Client: The target is an ArsR family transcriptional regulator from Anoxynatronum: MPHNSDNTTMIQLQQAADLLKAMGHPVRLCILKRLTDRGVTNVQQLQHCLSVPQSTVSQHLAVLRNAGIIQGQRQGLEIHYQIIHPQVPALIHQLQLSMNDDSSP

The starting nanobody, numbered sequentially along its chain, is: QVQLVESGGGLVQVGGSLRLSCVVSGSISRLDLMGWYRQAPGKRREMVADILDNGSTYYAGSVKGRFTISRDNAKKTSYLQMNNVKPEDTGVYYCRLIVKESYWGQGTQVTVSS

Here is the predicted structure of the unmutated complex.
Amino acid sequence: MPHNSDNTTMIQLQQAADLLKAMGHPVRLCILKRLTDRGVTNVQQLQHCLSVPQSTVSQHLAVLRNAGIIQGQRQGLEIHYQIIHPQVPALIHQLQLSMNDDSSP
Amino acid sequence: QVQLVESGGGLVQVGGSLRLSCVVSGSISRLDLMGWYRQAPGKRREMVADILDNGSTYYAGSVKGRFTISRDNAKKTSYLQMNNVKPEDTGVYYCRLIVKESYWGQGTQVTVSS
Repeated sequence: MPHNSDNTTMIQLQQAADLLKAMGHPVRLCILKRLTDRGVTNVQQLQHCLSVPQSTVSQHLAVLRNAGIIQGQRQGLEIHYQIIHPQVPALIHQLQLSMNDDSSP
Repeated sequence: QVQLVESGGGLVQVGGSLRLSCVVSGSISRLDLMGWYRQAPGKRREMVADILDNGSTYYAGSVKGRFTISRDNAKKTSYLQMNNVKPEDTGVYYCRLIVKESYWGQGTQVTVSS
């Protein structure tokens, strides 16, 4: 007879797969690396990742937000984003990503 | 509700040491990721160190080998041991907790003087 722990394991595997699918894009990995390094940032600061249009950055932010990975909060005229998923910074650390000109504002 | 309170900041001489503490209080059953960030005047907030529930640690390159993050889950506390401090370590140090939401402390000032 299967264990109840077998069902729990499959749920955990599905959740991990869904997380990895949501992260699995160069623009989204760039966004997540920036958010890991800075803690909180806005769309303009994120545009340095891949020289893509702001609308493209916003589309990828929506994917990450809908997956429960990031949260946005309005501060004045800007929306500031931060990671809210506790496993994501660890995953980003393990990828050992290096990004040029990371010191730019 | 969850609160994070930093302590241990203050004035320290170049080459000196300082230990920061962050106590988590409130109704929270897990302490998944605990971290430290800092913000110098005129600069953006930057990661200093992260520590996971399993004890794995990660450091910004600028502090690796000089700073050590640790945690005491029984006391719901994280620590940042700052050794061989440099003027560029001056700033407000914030602790952070991520458990399906992100929580920040109010910050504690660290000033490194020559």

Consultant: Every structure and binding outcome here comes from computation, not experiment.

Client: What does D50E+L52Q+E101D do to the binder?

Consultant: The binder's Asp50 hydrogen-bonds to target His93, Leu52 rests against target Ala90, and Glu101 grazes target Ile84. This variant is much less likely to bind, by the model. It has no reliable placement on the target, and no single mutation can be blamed. The starting design remains the parent, the best design so far.

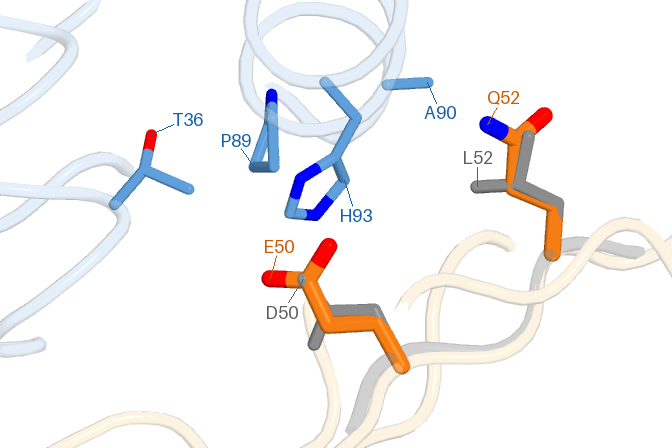
L52Q and D50E are laid onto the parent's pose near target Ala90 and His93, with old side chains gray, new ones orange and target residues blue. In every panel, a dashed line is a polar contact in that particular model; the text follows the consensus of the predictions, so the two can differ.

Client: What about Y58M+R96F+I98L?

Consultant: Binder Tyr58 lies against target His93 and hydrogen-bonds to target Gln94. In CDR3, Arg96 hydrogen-bonds to the target's Gln82 and Ile83 backbone, while Ile98 covers target Ile84, His85 and Pro86. By the model, binding becomes far less likely. No convincing complex forms, perhaps because hydrogen-bonding groups are removed, though the three effects cannot be separated.

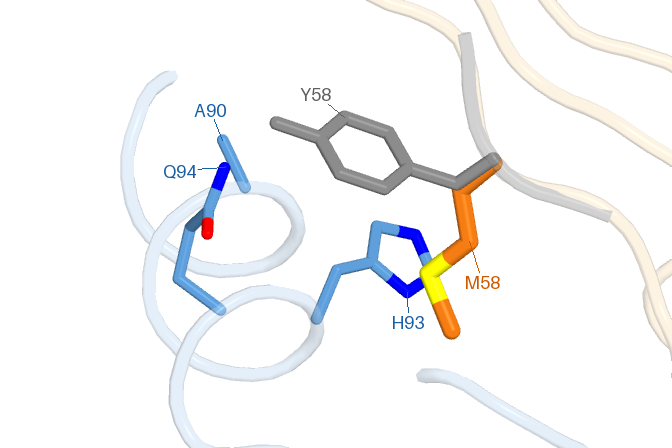
Y58M is overlaid on the parent's pose beside target Ala90, His93 and Gln94.

Client: And D50Q+I98M+E101R?

Consultant: Binder Asp50 bonds to target His93, Ile98 sits on the target's Ile84 to Pro86 loop, and Glu101 brushes that loop. The variant is predicted to bind more weakly. Gln50 keeps the hydrogen bond and Met98 also reaches target Ile83 and Pro89, but binder Tyr37 loses its bond to the backbone of target Thr36. The new side chains may nudge the framework out of place.

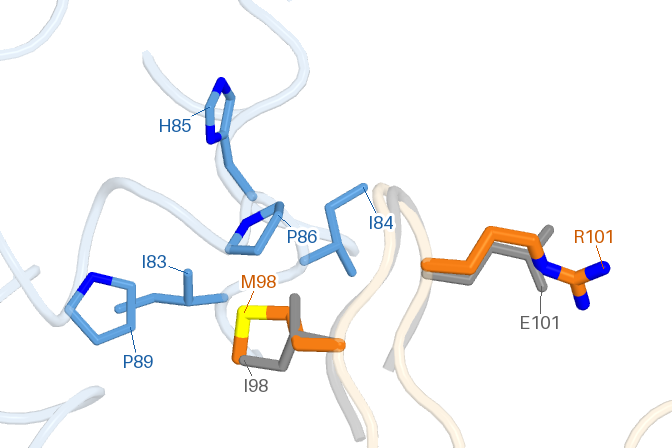
I98M and E101R are shown with target Ile83 through Pro86 and Pro89.

Client: How does I98S fare alone?

Consultant: Binder Ile98 contacts target Ile84, His85 and Pro86. With serine there, the nanobody is much less likely to bind, by the model. It finds no dependable position, which suggests that a small polar side chain cannot replace the hydrophobic cover over this loop.

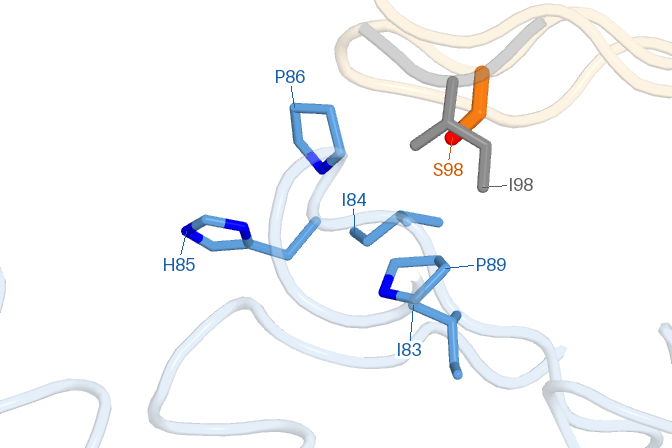
I98S is shown beside target Ile84, His85 and Pro86.

Client: What happens with D32F+R96T+S102Y?

Consultant: Binder Asp32 leans on target Pro86, Arg96 bonds to target Gln82 and Ile83, and Ser102 both touches and hydrogen-bonds to that same Gln82. The model makes this variant far less likely to bind. Its placement is too uncertain to read, so crowding by the new rings and loss of the arginine both remain possible causes.

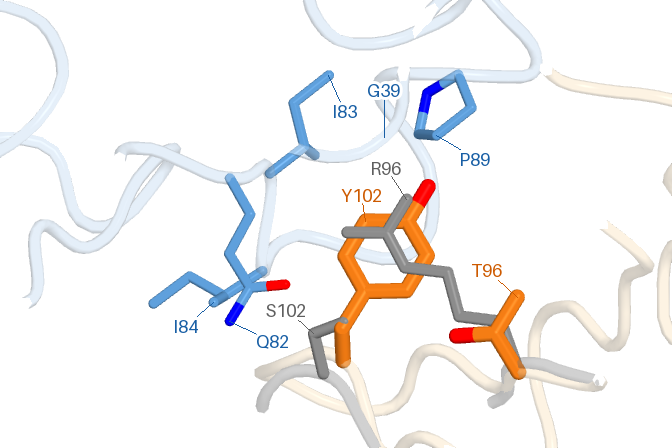
S102Y and R96T are laid onto the parent's pose near target Gln82, Ile83 and Ile84.

Client: What about Y58F+R96Y+V99T?

Consultant: Binder Tyr58 meets target His93 and Gln94, Arg96 bonds to target Gln82 and Ile83, and Val99 skims target Ile84 and Pro86. Binding is much less likely, by the model, with no trustworthy complex. Phenylalanine lacks tyrosine's hydroxyl, but replacing Arg96 could equally be responsible.

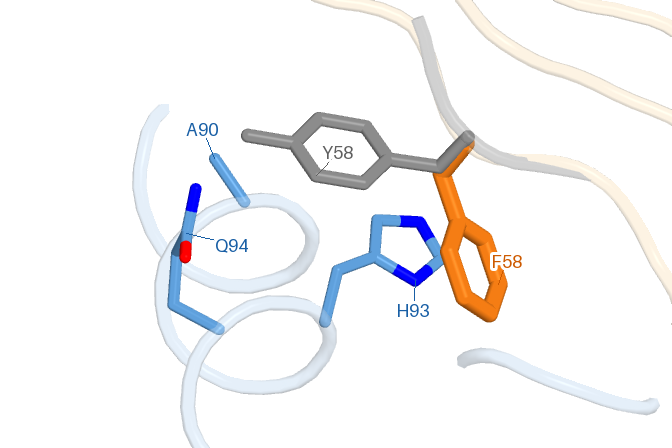
Y58F is overlaid on the parent's pose with target Ala90, His93 and Gln94.

Client: And R96N by itself?

Consultant: Binder Arg96 hydrogen-bonds to Gln82 and the Ile83 backbone on a target strand. This mutation alone leaves the nanobody far less likely to bind, by the model, and without a settled pose. Asparagine is polar too, so arginine's reach or charge probably matters. That fits the variants carrying phenylalanine, threonine and tyrosine here.

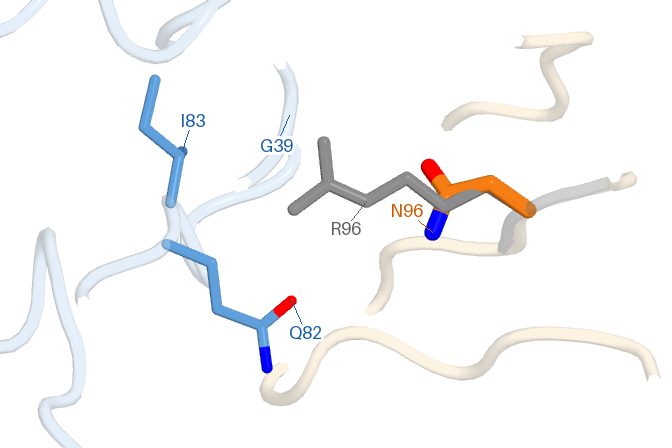
R96N is laid onto the parent's pose near target Gly39, Gln82 and Ile83.

Client: What does D32P do?

Consultant: Asp32, in the binder's CDR1, rests on target Pro86. The variant is predicted to bind more tightly and becomes the parent. Pro32 keeps that contact, while binder Arg96 trades its bond with target Gln82 for one with the backbone of target Gly39, and binder Lys100 loses its backbone bond to target Ile84. Proline may stiffen CDR1 and suit the nonpolar target ring better than a charged aspartate does.

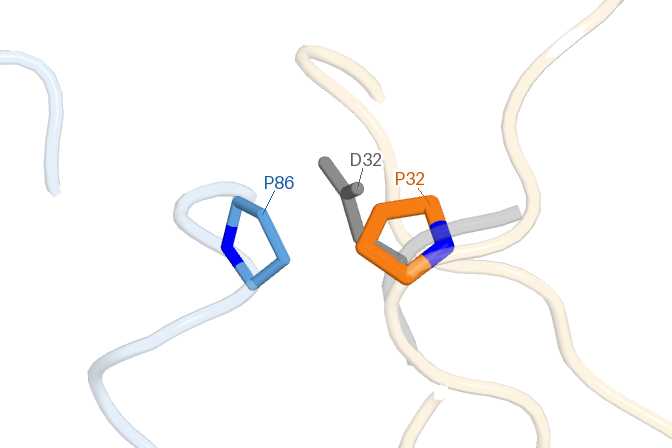
D32P is shown next to target Pro86.

Client: How about L33G+I98Y+S102G?

Consultant: Binder Leu33 covers target Pro86 and Pro89, Ile98 covers target Ile84 to Pro86, and Ser102 bonds to target Gln82. This combination is predicted to bind more weakly than the parent. Gly33 makes no lasting contact, Tyr98 lies against target Pro89 instead, and Gly102 bonds to Gln82 through its backbone. Binder Pro32 also leaves target Pro86. Uncovering that proline probably outweighs binder Lys100's new contacts with target Gln71 and Ile84.

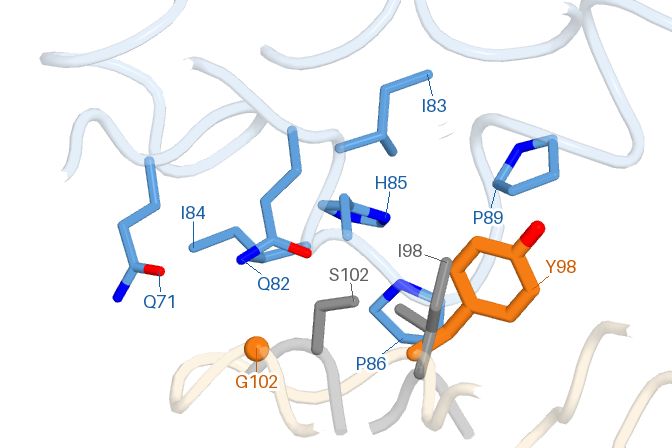
I98Y and S102G are shown with target Gln82, Ile84, Pro86 and Pro89.

Client: What about L52T+K100R+S102R?

Consultant: Binder Leu52 touches target Ala90, Lys100 now only grazes target Ile84, and Ser102 bonds to target Gln82. The variant is predicted to bind much more weakly. Thr52 scarcely reaches Ala90, yet Arg100 hydrogen-bonds to target Ile84 and His85, and Arg102 to target Gln71 and Gln73. The contacts do not explain so large a drop.

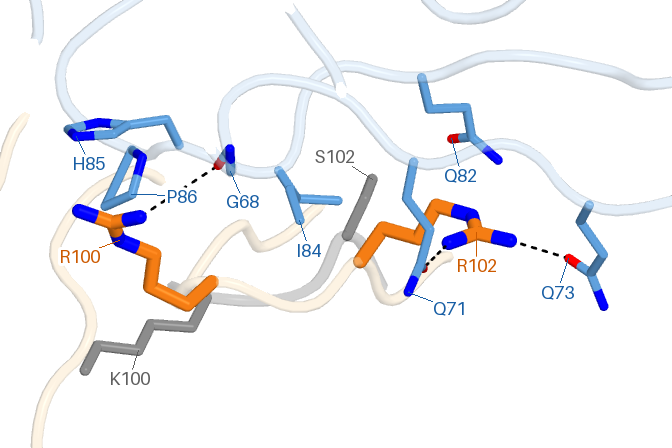
S102R and K100R are shown with target Gln71, Gln73, Gln82, Ile84 and His85.

Client: And L52Y+K100G+S102A?

Consultant: The same binder residues meet target Ala90, Ile84 and Gln82, respectively. This set is predicted to bind more tightly, so all three mutations join Pro32 in the parent. Tyr52 rests on target Ala90 and bonds to the backbones of target Pro86 and Ala90. Gly100 makes a backbone-to-backbone bond with Ile84, and Ala102 touches Gln82, although binder Arg96 loses its remaining hydrogen bonds. Small side chains may help CDR3 settle, but no mutation can be credited alone.

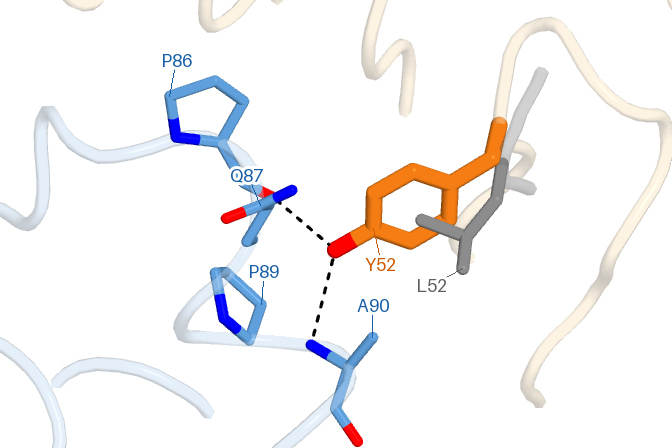
L52Y is shown with target Pro86, Gln87, Pro89 and Ala90.

Client: What does N54D do?

Consultant: Asn54, in the binder's CDR2, has no persistent contact with the target. The variant is predicted to bind far more weakly. Asp54 makes no steady contact either, but the pose shifts and binder Gly100 loses its bond to target Ile84. Direct contacts offer no explanation; the added charge may alter the loop.

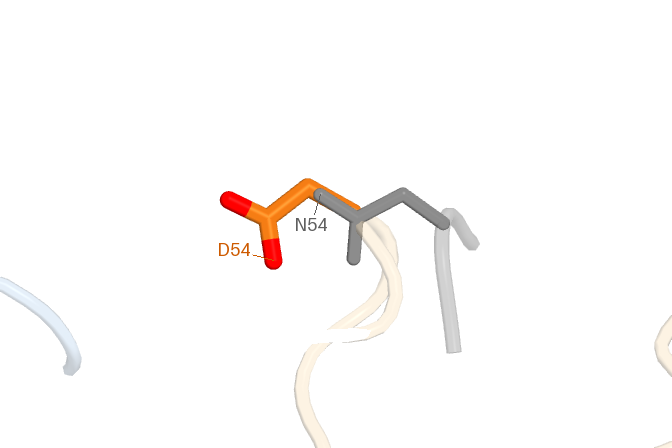
N54D is shown with no target residue close enough to draw.

Client: What about Y52I?

Consultant: Binder Tyr52 lies on target Ala90 and bonds to the target backbone there and at Pro86. Predicted binding is essentially unchanged, and the parent keeps tyrosine. Ile52 only brushes Ala90, while binder Arg44 gains a salt bridge to target Asp102 and binder Ile98 gains contact with target His85. Either tyrosine's bonds add little or these gains compensate.

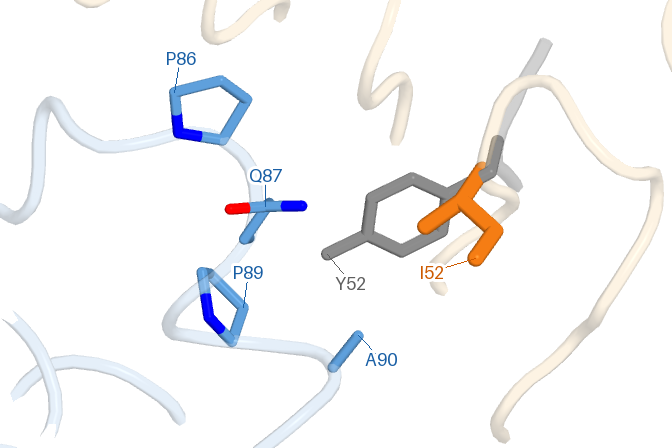
Y52I is shown near target Pro86, Pro89 and Ala90.

Client: And E101D?

Consultant: Binder Glu101 makes only glancing contact with target Ile84. The variant is predicted to bind about as tightly as the parent and is not carried forward. Asp101 skims target Gln71 and Ile84, and binder Arg44 again pairs with target Asp102. Shortening an acidic side chain at the interface's edge probably matters little.

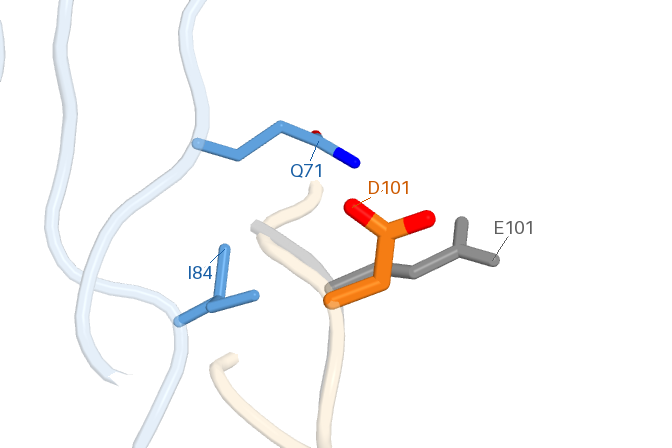
E101D is shown with target Gln71 and Ile84.

Client: How does Y52M+S56T+V99T fare?

Consultant: Binder Tyr52 engages target Pro86 and Ala90, while Ser56 and Val99 have no stable target contact in this parent. The variant is predicted to bind more tightly and becomes the new parent. Met52 rests on Ala90 without tyrosine's hydrogen bonds, Thr56 makes no lasting contact, and Thr99 grazes target Ile84 and Pro86. Binder Tyr58 gains packing against target Gln94, and Ile98 against target His85. A snugger overall fit may be the reason, though each mutation's share is unknown.

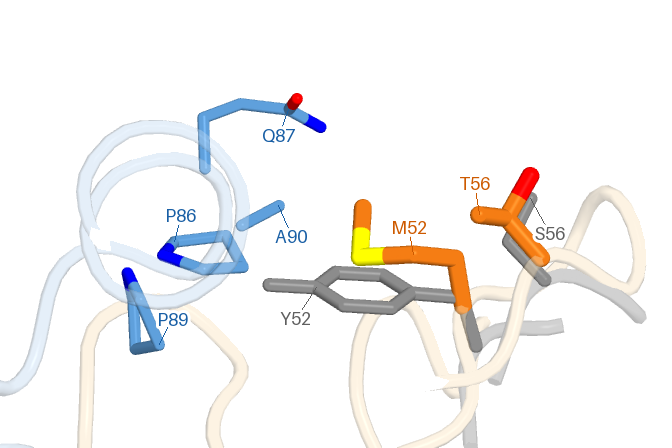
Y52M and S56T are shown with target Pro86, Gln87, Pro89 and Ala90.

Client: What about Y58V?

Consultant: Binder Tyr58 spreads across Ala90, His93 and Gln94 on a target helix. With valine, the nanobody is predicted to bind more weakly. Val58 reaches only His93, while binder Met47 loses contact with that histidine and binder Leu33 with target Pro86. Valine appears too short to cover the helix as the ring does.

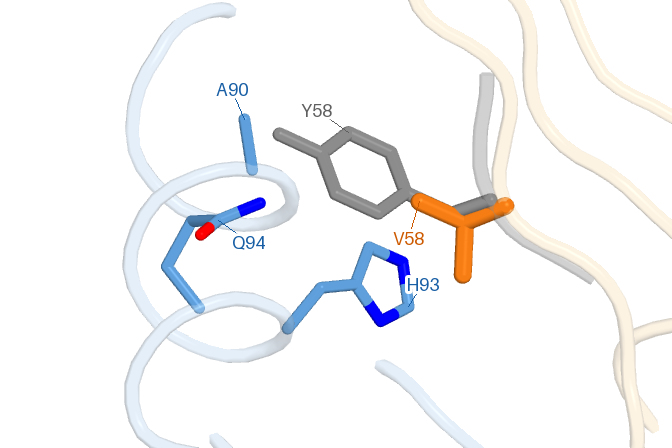
Y58V is shown beside target Ala90, His93 and Gln94.

Client: And L33K+Y58N+T99S?

Consultant: Binder Leu33 covers target Pro86 and Pro89, Tyr58 spans target Ala90, His93 and Gln94, and Thr99 brushes target Ile84 and Pro86. By the model, this variant is much less likely to bind. No reliable pose emerges, plausibly because charged and small polar side chains replace two packing residues.

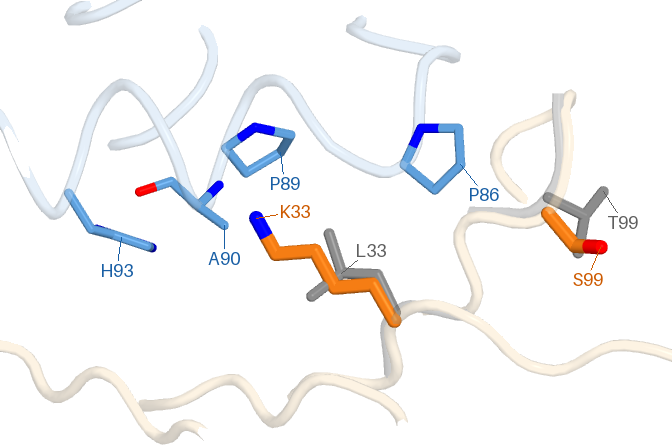
L33K and T99S are laid onto the parent's pose near target Pro86, Pro89, Ala90 and His93.

Client: Which design is best overall?

Consultant: It carries D32P+L52M+S56T+V99T+K100G+S102A and is predicted to bind much more tightly than the start, with a confidently modelled interface. Its sequence is: QVQLVESGGGLVQVGGSLRLSCVVSGSISRLPLMGWYRQAPGKRREMVADIMDNGTTYYAGSVKGRFTISRDNAKKTSYLQMNNVKPEDTGVYYCRLITGEAYWGQGTQVTVSS

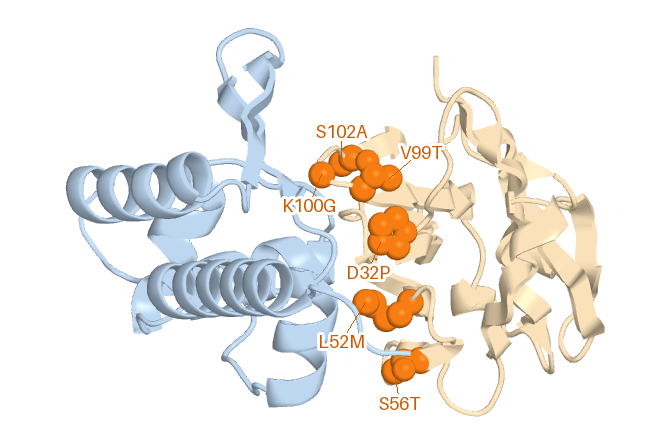
The whole final complex is shown with the target pale blue, the binder pale orange and side chains that differ from the start as orange spheres.

Client: What does this target want from a binder?

Consultant: The predictions favor nonpolar cover over the target from Ile83 to Ala90, supplied by binder Pro32, Leu33, Ile98 and Met52, with some freedom at position 52. Target His93 is best met by a hydrogen bond from binder Asp50 and the broad ring of Tyr58. In CDR3, small residues are favored as part of a set, with Gly100 bonding to the backbone of target Ile84 and Ala102 against target Gln82. The binder's framework contributes too: Tyr37, Met47 and Trp104 hold target Thr36 to Val40, and Arg44 pairs with target Asp102.

The predictions also favor keeping binder Arg96, although its starting hydrogen bonds are gone in the best design. They argue against serine at binder position 98, valine at 58 and aspartate at 54. With less certainty, because the mutations come in groups, they disfavor glycine or lysine at 33 and arginines at 100 and 102, even though those arginines add hydrogen bonds.